Serial substitutions in a 63-residue minibinder against a DUF2977 domain-containing protein from Pediococcus

The target is a DUF2977 domain-containing protein from Pediococcus, and the sequence used may be one domain of it.

Target sequence: MSTIKFELNDKNEIISYVKQGGIVGVDLVNFDDNKLPDGFYENYKPSFYLLENNEIVENPNYVALNPPKTGPSQQDKINAQIMLTQAKQKVEQDKFNAQILLKLTGGTK

Starting binder sequence: SPSREEILRNLVRAFRDFVAAKARKEATEFDAQRLVRAAEAAEEAGLSEDEIIEILAQHYPPN

The two are predicted to dock like this:
């Protein structure tokens, strides 16, 4: 019987592993090496797997950030850039306007 | 501390909300601030602006 040790976050995501030894100041969870899913080491990334009910399952909240089906169109990229820029400009304009108003009112008492 | 996945989901949600509000001509400072904050969180998590744009483009609402 061999074991592997996991570090878990508060969502039960596996964020590191150690086959031998430990990490000072880190609580590790022992797990039976024979129960690892096929290709665990090849597929492993932080947060890719959950450890729940003494089983390793893929994290359904792990976002591979859209698998490459078809990439977004160039127009979609342009539109996304425009929208993000517009949001940034609005925030900066509102910050500037608020700063001017504060100076004009002298930070009213 | 939010995970990378939570940061990215929040980014996409804030983006879609901002785009929808802009389309209805109802976008507020709050909508814009939420999107900007979400983008800043993604940059702090290690994404470049180009990577952020790619993600947002992948989730741009259809016409």
């Amino acid at each position: 019987m061999s074991t592997i040790k996991f570090e878990l976050n508060d969502k039960n995501e596996i964020i590191s592993y150690v086959k031998q030894g430990g990490i000072v100041g880190v609580d590790l969870v022992n797990f039976d090496d024979n129960k690892l899913p096929d290709g665990f080491y090849e597929n492993y990334k932080p947060s890719f797997y959950l450890l729940e009910n003494n089983e390793i399952v893929e994290n359904p909240n792990y976002v591979a950030l859209n698998p490459p089906k078809t990439g977004p169109s160039q127009q979609d990229k342009i539109n996304a850039q425009i929208m993000l820029t517009q949001a940034k400009q609005k925030v900066e304009q509102d910050k500037f306007n608020a700063q001017i108003l504060l100076k004009l009112t002298g930070g009213t008492k | 501390s939010p995970s990378r996945e939570e940061i990215l989901r929040n980014l996409v949600r804030a983006f879609r909300d901002f785009v929808a509000a802009k389309a209805r001509k109802e976008a507020t400072e709050f909508d814009a601030q939420r999107l900007v904050r979400a983008a800043e969180a993604a940059e702090e998590a290690g994404l470049s602006e180009d990577e952020i744009i790619e993600i947002l483009a992948q989730h741009y609402p259809p016409n």

The structures and the changes in binding described here are all computed by models, not measured.

Trial 1 makes two substitutions in the starting sequence, which serves as the first parent sequence: E5D in helix 1 and L56E in helix 3 of the binder. E5 packs against target V63, while L56 only grazes target A80 and L84. The pair is predicted to be neutral, and the parent sequence is kept. D5 now lies at the margin of target L65, and E56 makes the same slight contacts as the leucine did. Both positions appear to sit at the edge of the interface, where a change of side chain costs little.

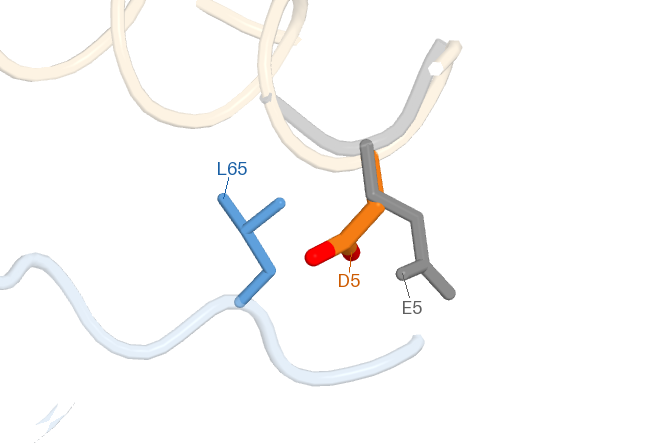
Close-up of E5D with target L65 drawn; the old side chain is gray, the new one orange and the target residue blue. The close-ups each come from a single predicted structure, whose polar contacts are dashed; the discussion ignores those that don't recur across predictions.

Trial 2 combines E29Y in helix 2 with A57K in helix 3. E29 packs on target D94, an uncomfortable pairing of two negative charges, and A57 packs on target P72, D76 and K77. The double variant is predicted to be deleterious, and the parent sequence stands. The model does not place either new side chain reliably, so no new contacts can be read. One possible reason is that K57 brings a long, positively charged chain close to target K77, but the two substitutions are not separated.

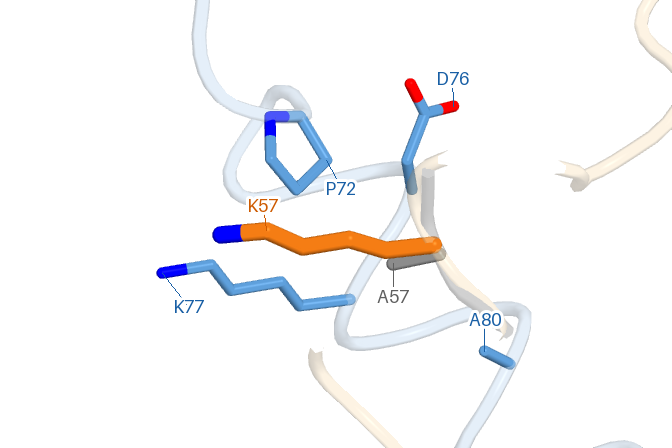
Close-up of A57K, laid onto the earlier design's pose, with target P72, D76, K77 and A80 drawn.

Trial 3 tests E54D and A57G, both in helix 3. E54 packs on target P72 and forms a salt bridge with target K77; A57 packs on P72, D76 and K77. By the score this variant is neither superior nor inferior to the parent sequence, which is retained. D54 and G57 both keep only light contact with the same target residues, G57 also reaching A80. The acid at 54 keeps its charge and position 57 stays small, which may be why the loss of packing is tolerated.

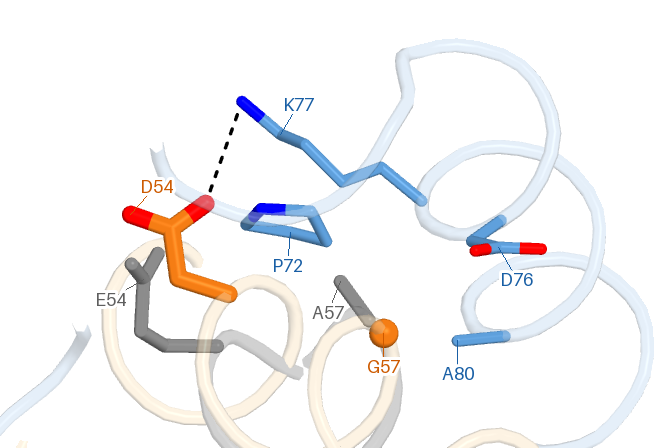
Close-up of A57G and E54D with target P72, D76, K77 and A80 drawn.

Trial 4 brings together R13H in helix 1, E29S in helix 2 and H59Y in helix 3. R13 has no steady contact with the target, E29 sits against the like charge of target D94, and H59 packs on and hydrogen-bonds to target N66. The triple variant is predicted to be beneficial, and it becomes the parent sequence. H13 now packs on target N61 and V63 and its side chain hydrogen-bonds to the N61 backbone, S29 hydrogen-bonds to D94, and the Y59 side chain hydrogen-bonds to the backbone of target A64. Relief of the charge clash at D94 is a plausible contribution, though the trial cannot divide the gain among the three.

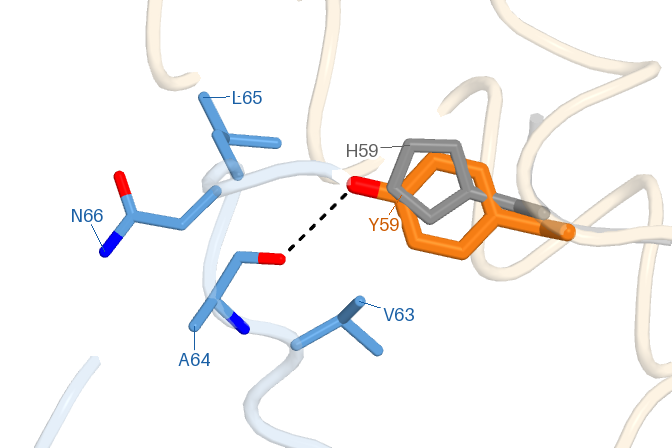
Close-up of H59Y, with the old binder laid onto the new pose and target V63, A64, L65 and N66 drawn.

Trial 5 pairs Q58R, near the end of helix 3, with Y60W in the loop that follows. Q58 packs on target P67 and P72, and Y60 packs on target N79. The modelled interface improves by a large margin, and both substitutions are carried forward. R58 packs on target P68 and P72 and shares a backbone-to-backbone hydrogen bond with K69. W60 makes a backbone hydrogen bond to K69 and packs on D76, N79 and M83. The larger aromatic surface of tryptophan probably helps to cover this patch, but the trial does not isolate it from Q58R.

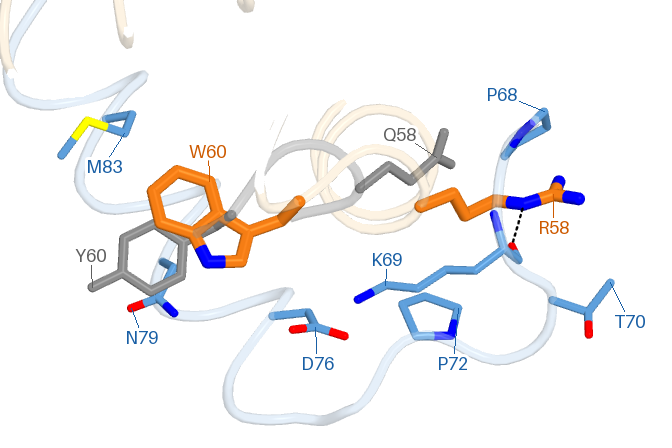
Close-up of Q58R and Y60W with target P68, K69, T70, P72, D76, N79 and M83 drawn.

Trial 6 replaces two aromatic residues of helix 1, F15L and F18L. F15 packs on target A80 and M83, and F18 on target M83, Q86 and A87. The double substitution is expected to reduce affinity greatly, so the parent sequence is unchanged. L15 merely brushes M83, and L18 keeps M83 but loses Q86 and A87. Hydrogen bonds from the R16 side chain to the backbone of target V63 and A64 vanish as well. Leucine is hydrophobic but smaller and not aromatic, so it likely covers too little of this surface.

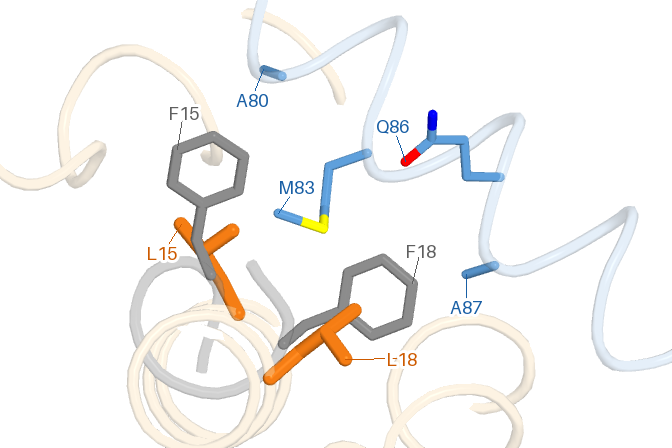
Close-up of F18L and F15L with target A80, M83, Q86 and A87 drawn.

Trial 7 is a single substitution in helix 2, R37I. R37 forms a salt bridge with target E7 and packs on target V26. By the score the variant is far inferior, and R37 remains in the parent sequence. I37 has no steady contact with the target, and the binder's N63, in the C-terminal loop, loses its contacts with target A64 and N66. Isoleucine carries no charge to pair with E7, which is the likeliest reason for the loss.

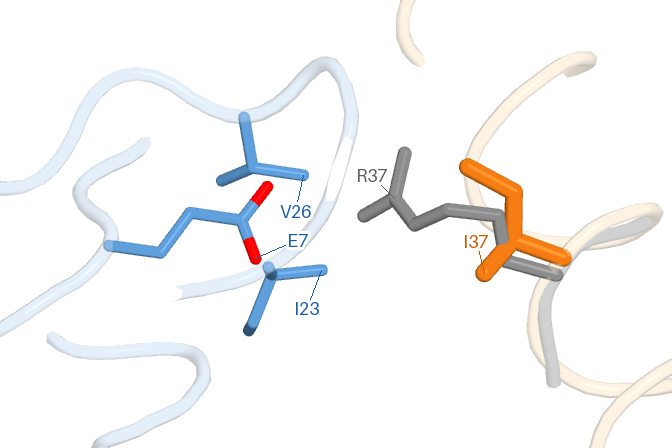
Close-up of R37I with target E7, I23 and V26 drawn.

Trial 8 changes two helix 1 residues, H13L and R16W. H13 packs on target P46, Y62 and L65; R16 packs on L65 while its side chain hydrogen-bonds to the backbone of target V63 and A64. The modelled interface deteriorates sharply, and the parent sequence is kept. L13 and W16 both still pack on L65, but that is all they hold. The new side chains are hydrophobic, and neither can replace the hydrogen bonds that R16 makes, a probable part of the cost; the share of each substitution is unknown.

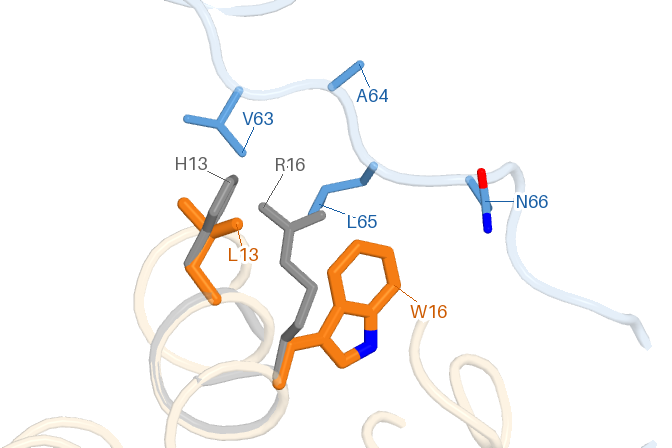
Close-up of H13L and R16W, with the old binder laid onto the new pose and target V63, A64, L65 and N66 drawn.

Trial 9 makes one substitution in helix 3, Y59F, which removes only a hydroxyl group. In this parent sequence, Y59 packs on target P68. The change is predicted to be strongly deleterious and is not adopted. F59 packs on target L65 instead, while H13 loses P46 and L65 and R16 loses its hydrogen bond to the V63 backbone. The direct contacts of residue 59 do not explain so large a drop; the disturbance of its neighbours may matter more.

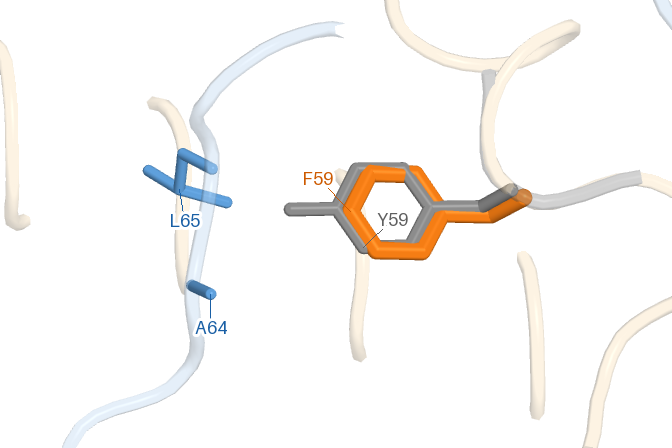
Close-up of Y59F, with the old binder laid onto the new pose and target A64 and L65 drawn.

Trial 10 reverses a charge in helix 1 with R9D. R9 packs on target K45 and P46, and its side chain hydrogen-bonds to the backbone of target Y44. The substitution is predicted to be beneficial, and D9 enters the parent sequence. It does so despite fewer contacts, since D9 only skims K45 and P46 and the hydrogen bond is gone. A likely reason is charge: arginine sits beside a lysine of like charge, whereas aspartate is its opposite.

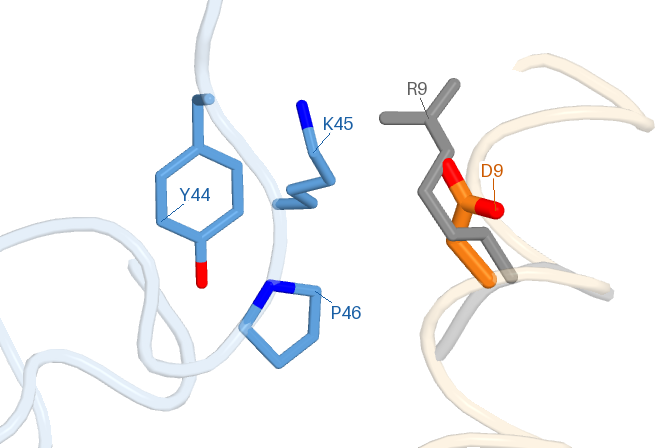
Close-up of R9D with target Y44, K45 and P46 drawn.

Trial 11 returns to position 59 with Y59M. In the current parent sequence, Y59 packs on both target L65 and P68. The substitution is scored as neutral, and tyrosine stays. M59 packs on the same two residues, and E54 regains packing on target P72. Methionine is flexible and hydrophobic, which seems enough to preserve the contact here.

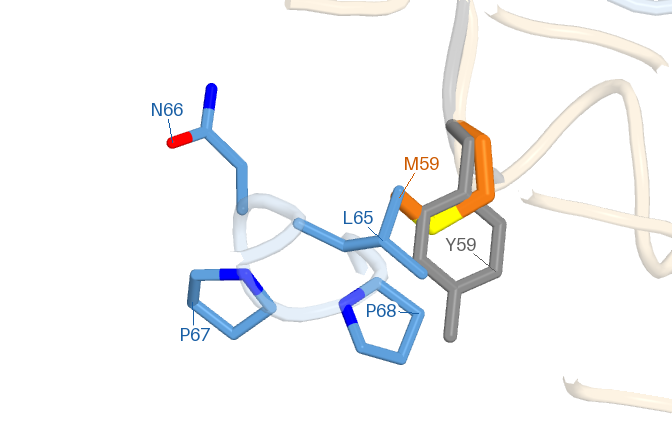
Close-up of Y59M with target L65, N66, P67 and P68 drawn.

Trial 12 joins D9I in helix 1 to Q33R in helix 2. D9 lies lightly against target K45 and P46, and Q33 packs on target V91. The pair is expected to reduce affinity by a wide margin, leaving the parent sequence in place. I9 touches K45, P46 and L65 only in passing, and R33 has similarly weak contact with V91 and D94. H13 also loses its hydrogen bond to target Y62. The loss of a negative charge near K45 fits the result, but Q33R may be equally responsible.

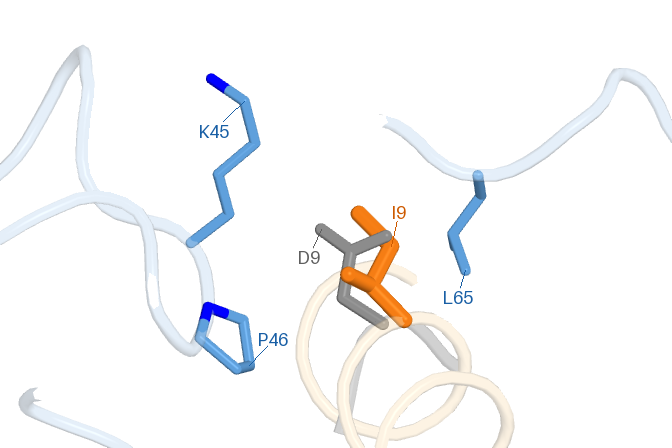
Close-up of D9I with target K45, P46 and L65 drawn.

Trial 13 applies three substitutions: H13Q in helix 1, with Q33V and R34N in helix 2. H13 packs on target P46 and L65 and hydrogen-bonds to Y62, Q33 packs on V91, and R34 packs on I15. The variant ranks far below the parent sequence, which is retained. Q13 keeps P46 alone, V33 has only a loose hold on V91, and N34 leaves I15 for a faint contact with E7. Glutamine lacks the aromatic ring of histidine and asparagine is shorter than arginine, so lost packing is a reasonable explanation, without showing which change matters most.

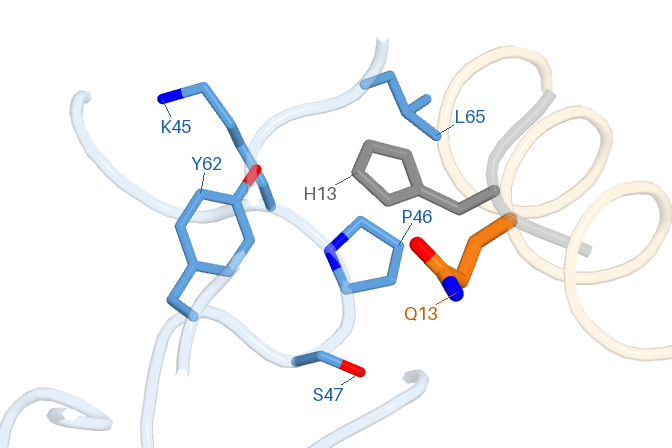
Close-up of H13Q with target K45, P46, S47, Y62 and L65 drawn.

Trial 14 trims two side chains to alanine, V36A in helix 2 and R58A in helix 3. V36 packs on target A87, K88 and V91; R58 packs on P68, K69 and P72 and shares the backbone-to-backbone hydrogen bond with K69. The outcome is predicted to be neutral, and the parent sequence does not change. A36 retains a slight touch on V91, while A58 still packs on P68 and keeps the hydrogen bond. Because that bond does not involve the side chain, its survival may help to explain the tolerance.

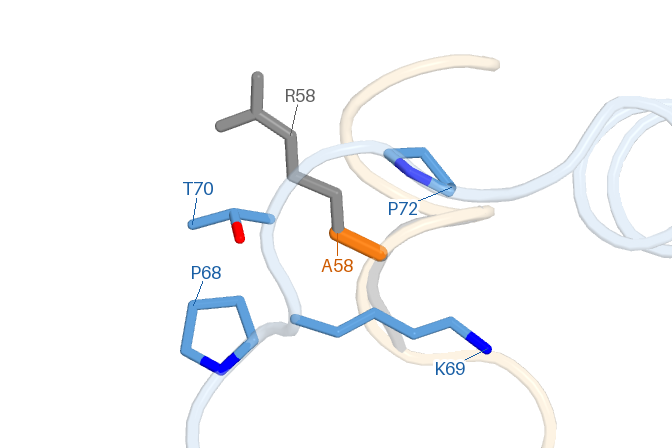
Close-up of R58A with target P68, K69, T70 and P72 drawn.

Trial 15 repeats Y59F, now in the parent sequence that carries D9. Y59 packs on target L65 and P68. This time the substitution is neutral by the score, and tyrosine is again kept. F59 packs on the same two residues, and no neighbouring contacts are lost. The effect of removing the hydroxyl therefore appears to depend on the surrounding sequence.

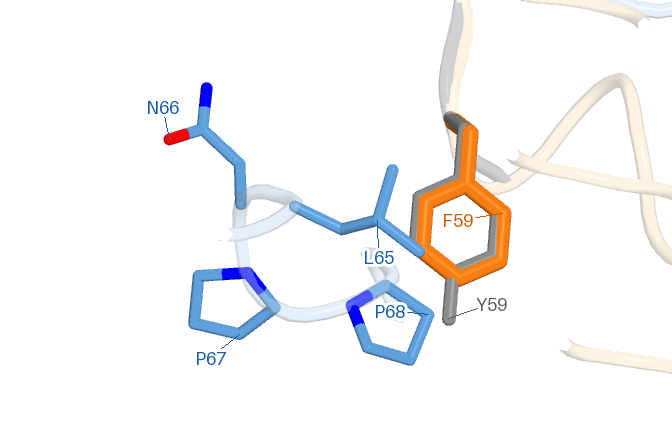
Close-up of Y59F with target L65, N66, P67 and P68 drawn.

Trial 16 combines F15H in helix 1, R37A in helix 2 and R58D in helix 3. F15 packs on target A80 and M83, R37 forms the salt bridge with E7, and R58 packs on P68, K69 and P72 and shares the backbone hydrogen bond with K69. The modelled interface deteriorates greatly, and the parent sequence stands. H15 only just meets M83, A37 has no steady contact, and D58 packs on P72 but loses the bond to K69. The missing charge pair with E7 is a likely contributor, as in R37I, though the three effects cannot be separated.

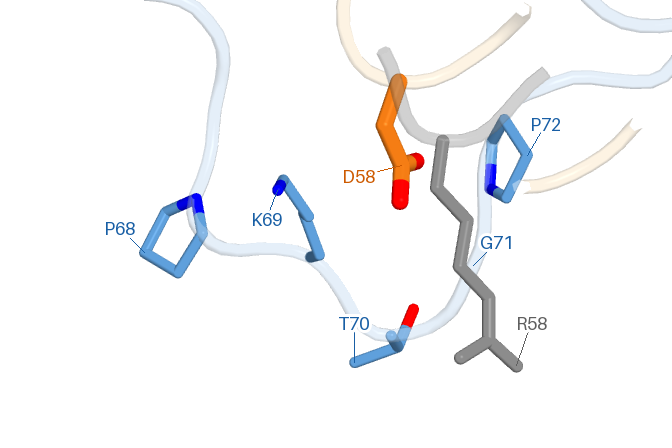
Close-up of R58D with target P68, K69, T70, G71 and P72 drawn.

The best design overall is the variant from trial 10. It differs from the starting sequence by R9D, R13H, E29S, Q58R, H59Y and Y60W, and is predicted to be far superior to it.

Final binder sequence: SPSREEILDNLVHAFRDFVAAKARKEATSFDAQRLVRAAEAAEEAGLSEDEIIEILARYWPPN

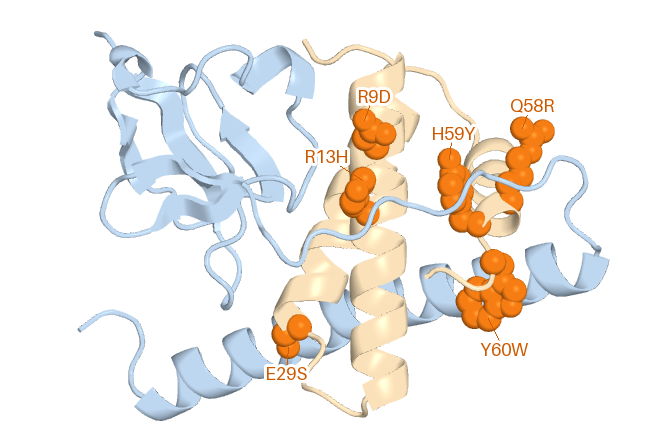
The whole final complex, with the target pale blue, the binder pale orange and the side chains that differ from the start shown as orange spheres.

Taken together, the predictions favor a binder that meets this target with aromatic packing and well-placed charges. In helix 1, positions 15 and 18 carry phenylalanines against target A80, M83, Q86 and A87; exchanging both for leucine is costly, and histidine at 15 appears only in a poor combination. In the loop, tryptophan at 60 covers D76, N79 and M83, although its benefit was never separated from that of Q58R.

Charge should match the local surface. Position 37 favors arginine facing E7, the best-isolated requirement of the set. Position 9 favors aspartate near K45 over arginine, while isoleucine there remains uncertain because it came with Q33R. Position 54 accepts either acid near K77. At position 29, serine avoids a negative charge beside D94, but its own contribution is unresolved. Arginine at 16 and histidine at 13 link the binder to the stretch from Y62 to L65, and H13 also reaches P46; their replacements did badly, but always in company.

Other positions are more forgiving. Position 57 is best kept small, as alanine or glycine, with lysine a doubtful choice. Positions 5 and 56 tolerate change, as do 36 and 58 when both become alanine; aspartate at 58 is untested alone. Position 59 accepts tyrosine, phenylalanine or methionine once D9 is present, but phenylalanine was heavily penalized with R9, so tyrosine is the safer choice. The predictions advise against shrinking the aromatic residues of helix 1, removing the charge that faces E7, or placing a positive charge beside K45. They also suggest that counting contacts is not enough, since R9D improves the modelled interface while touching the target less.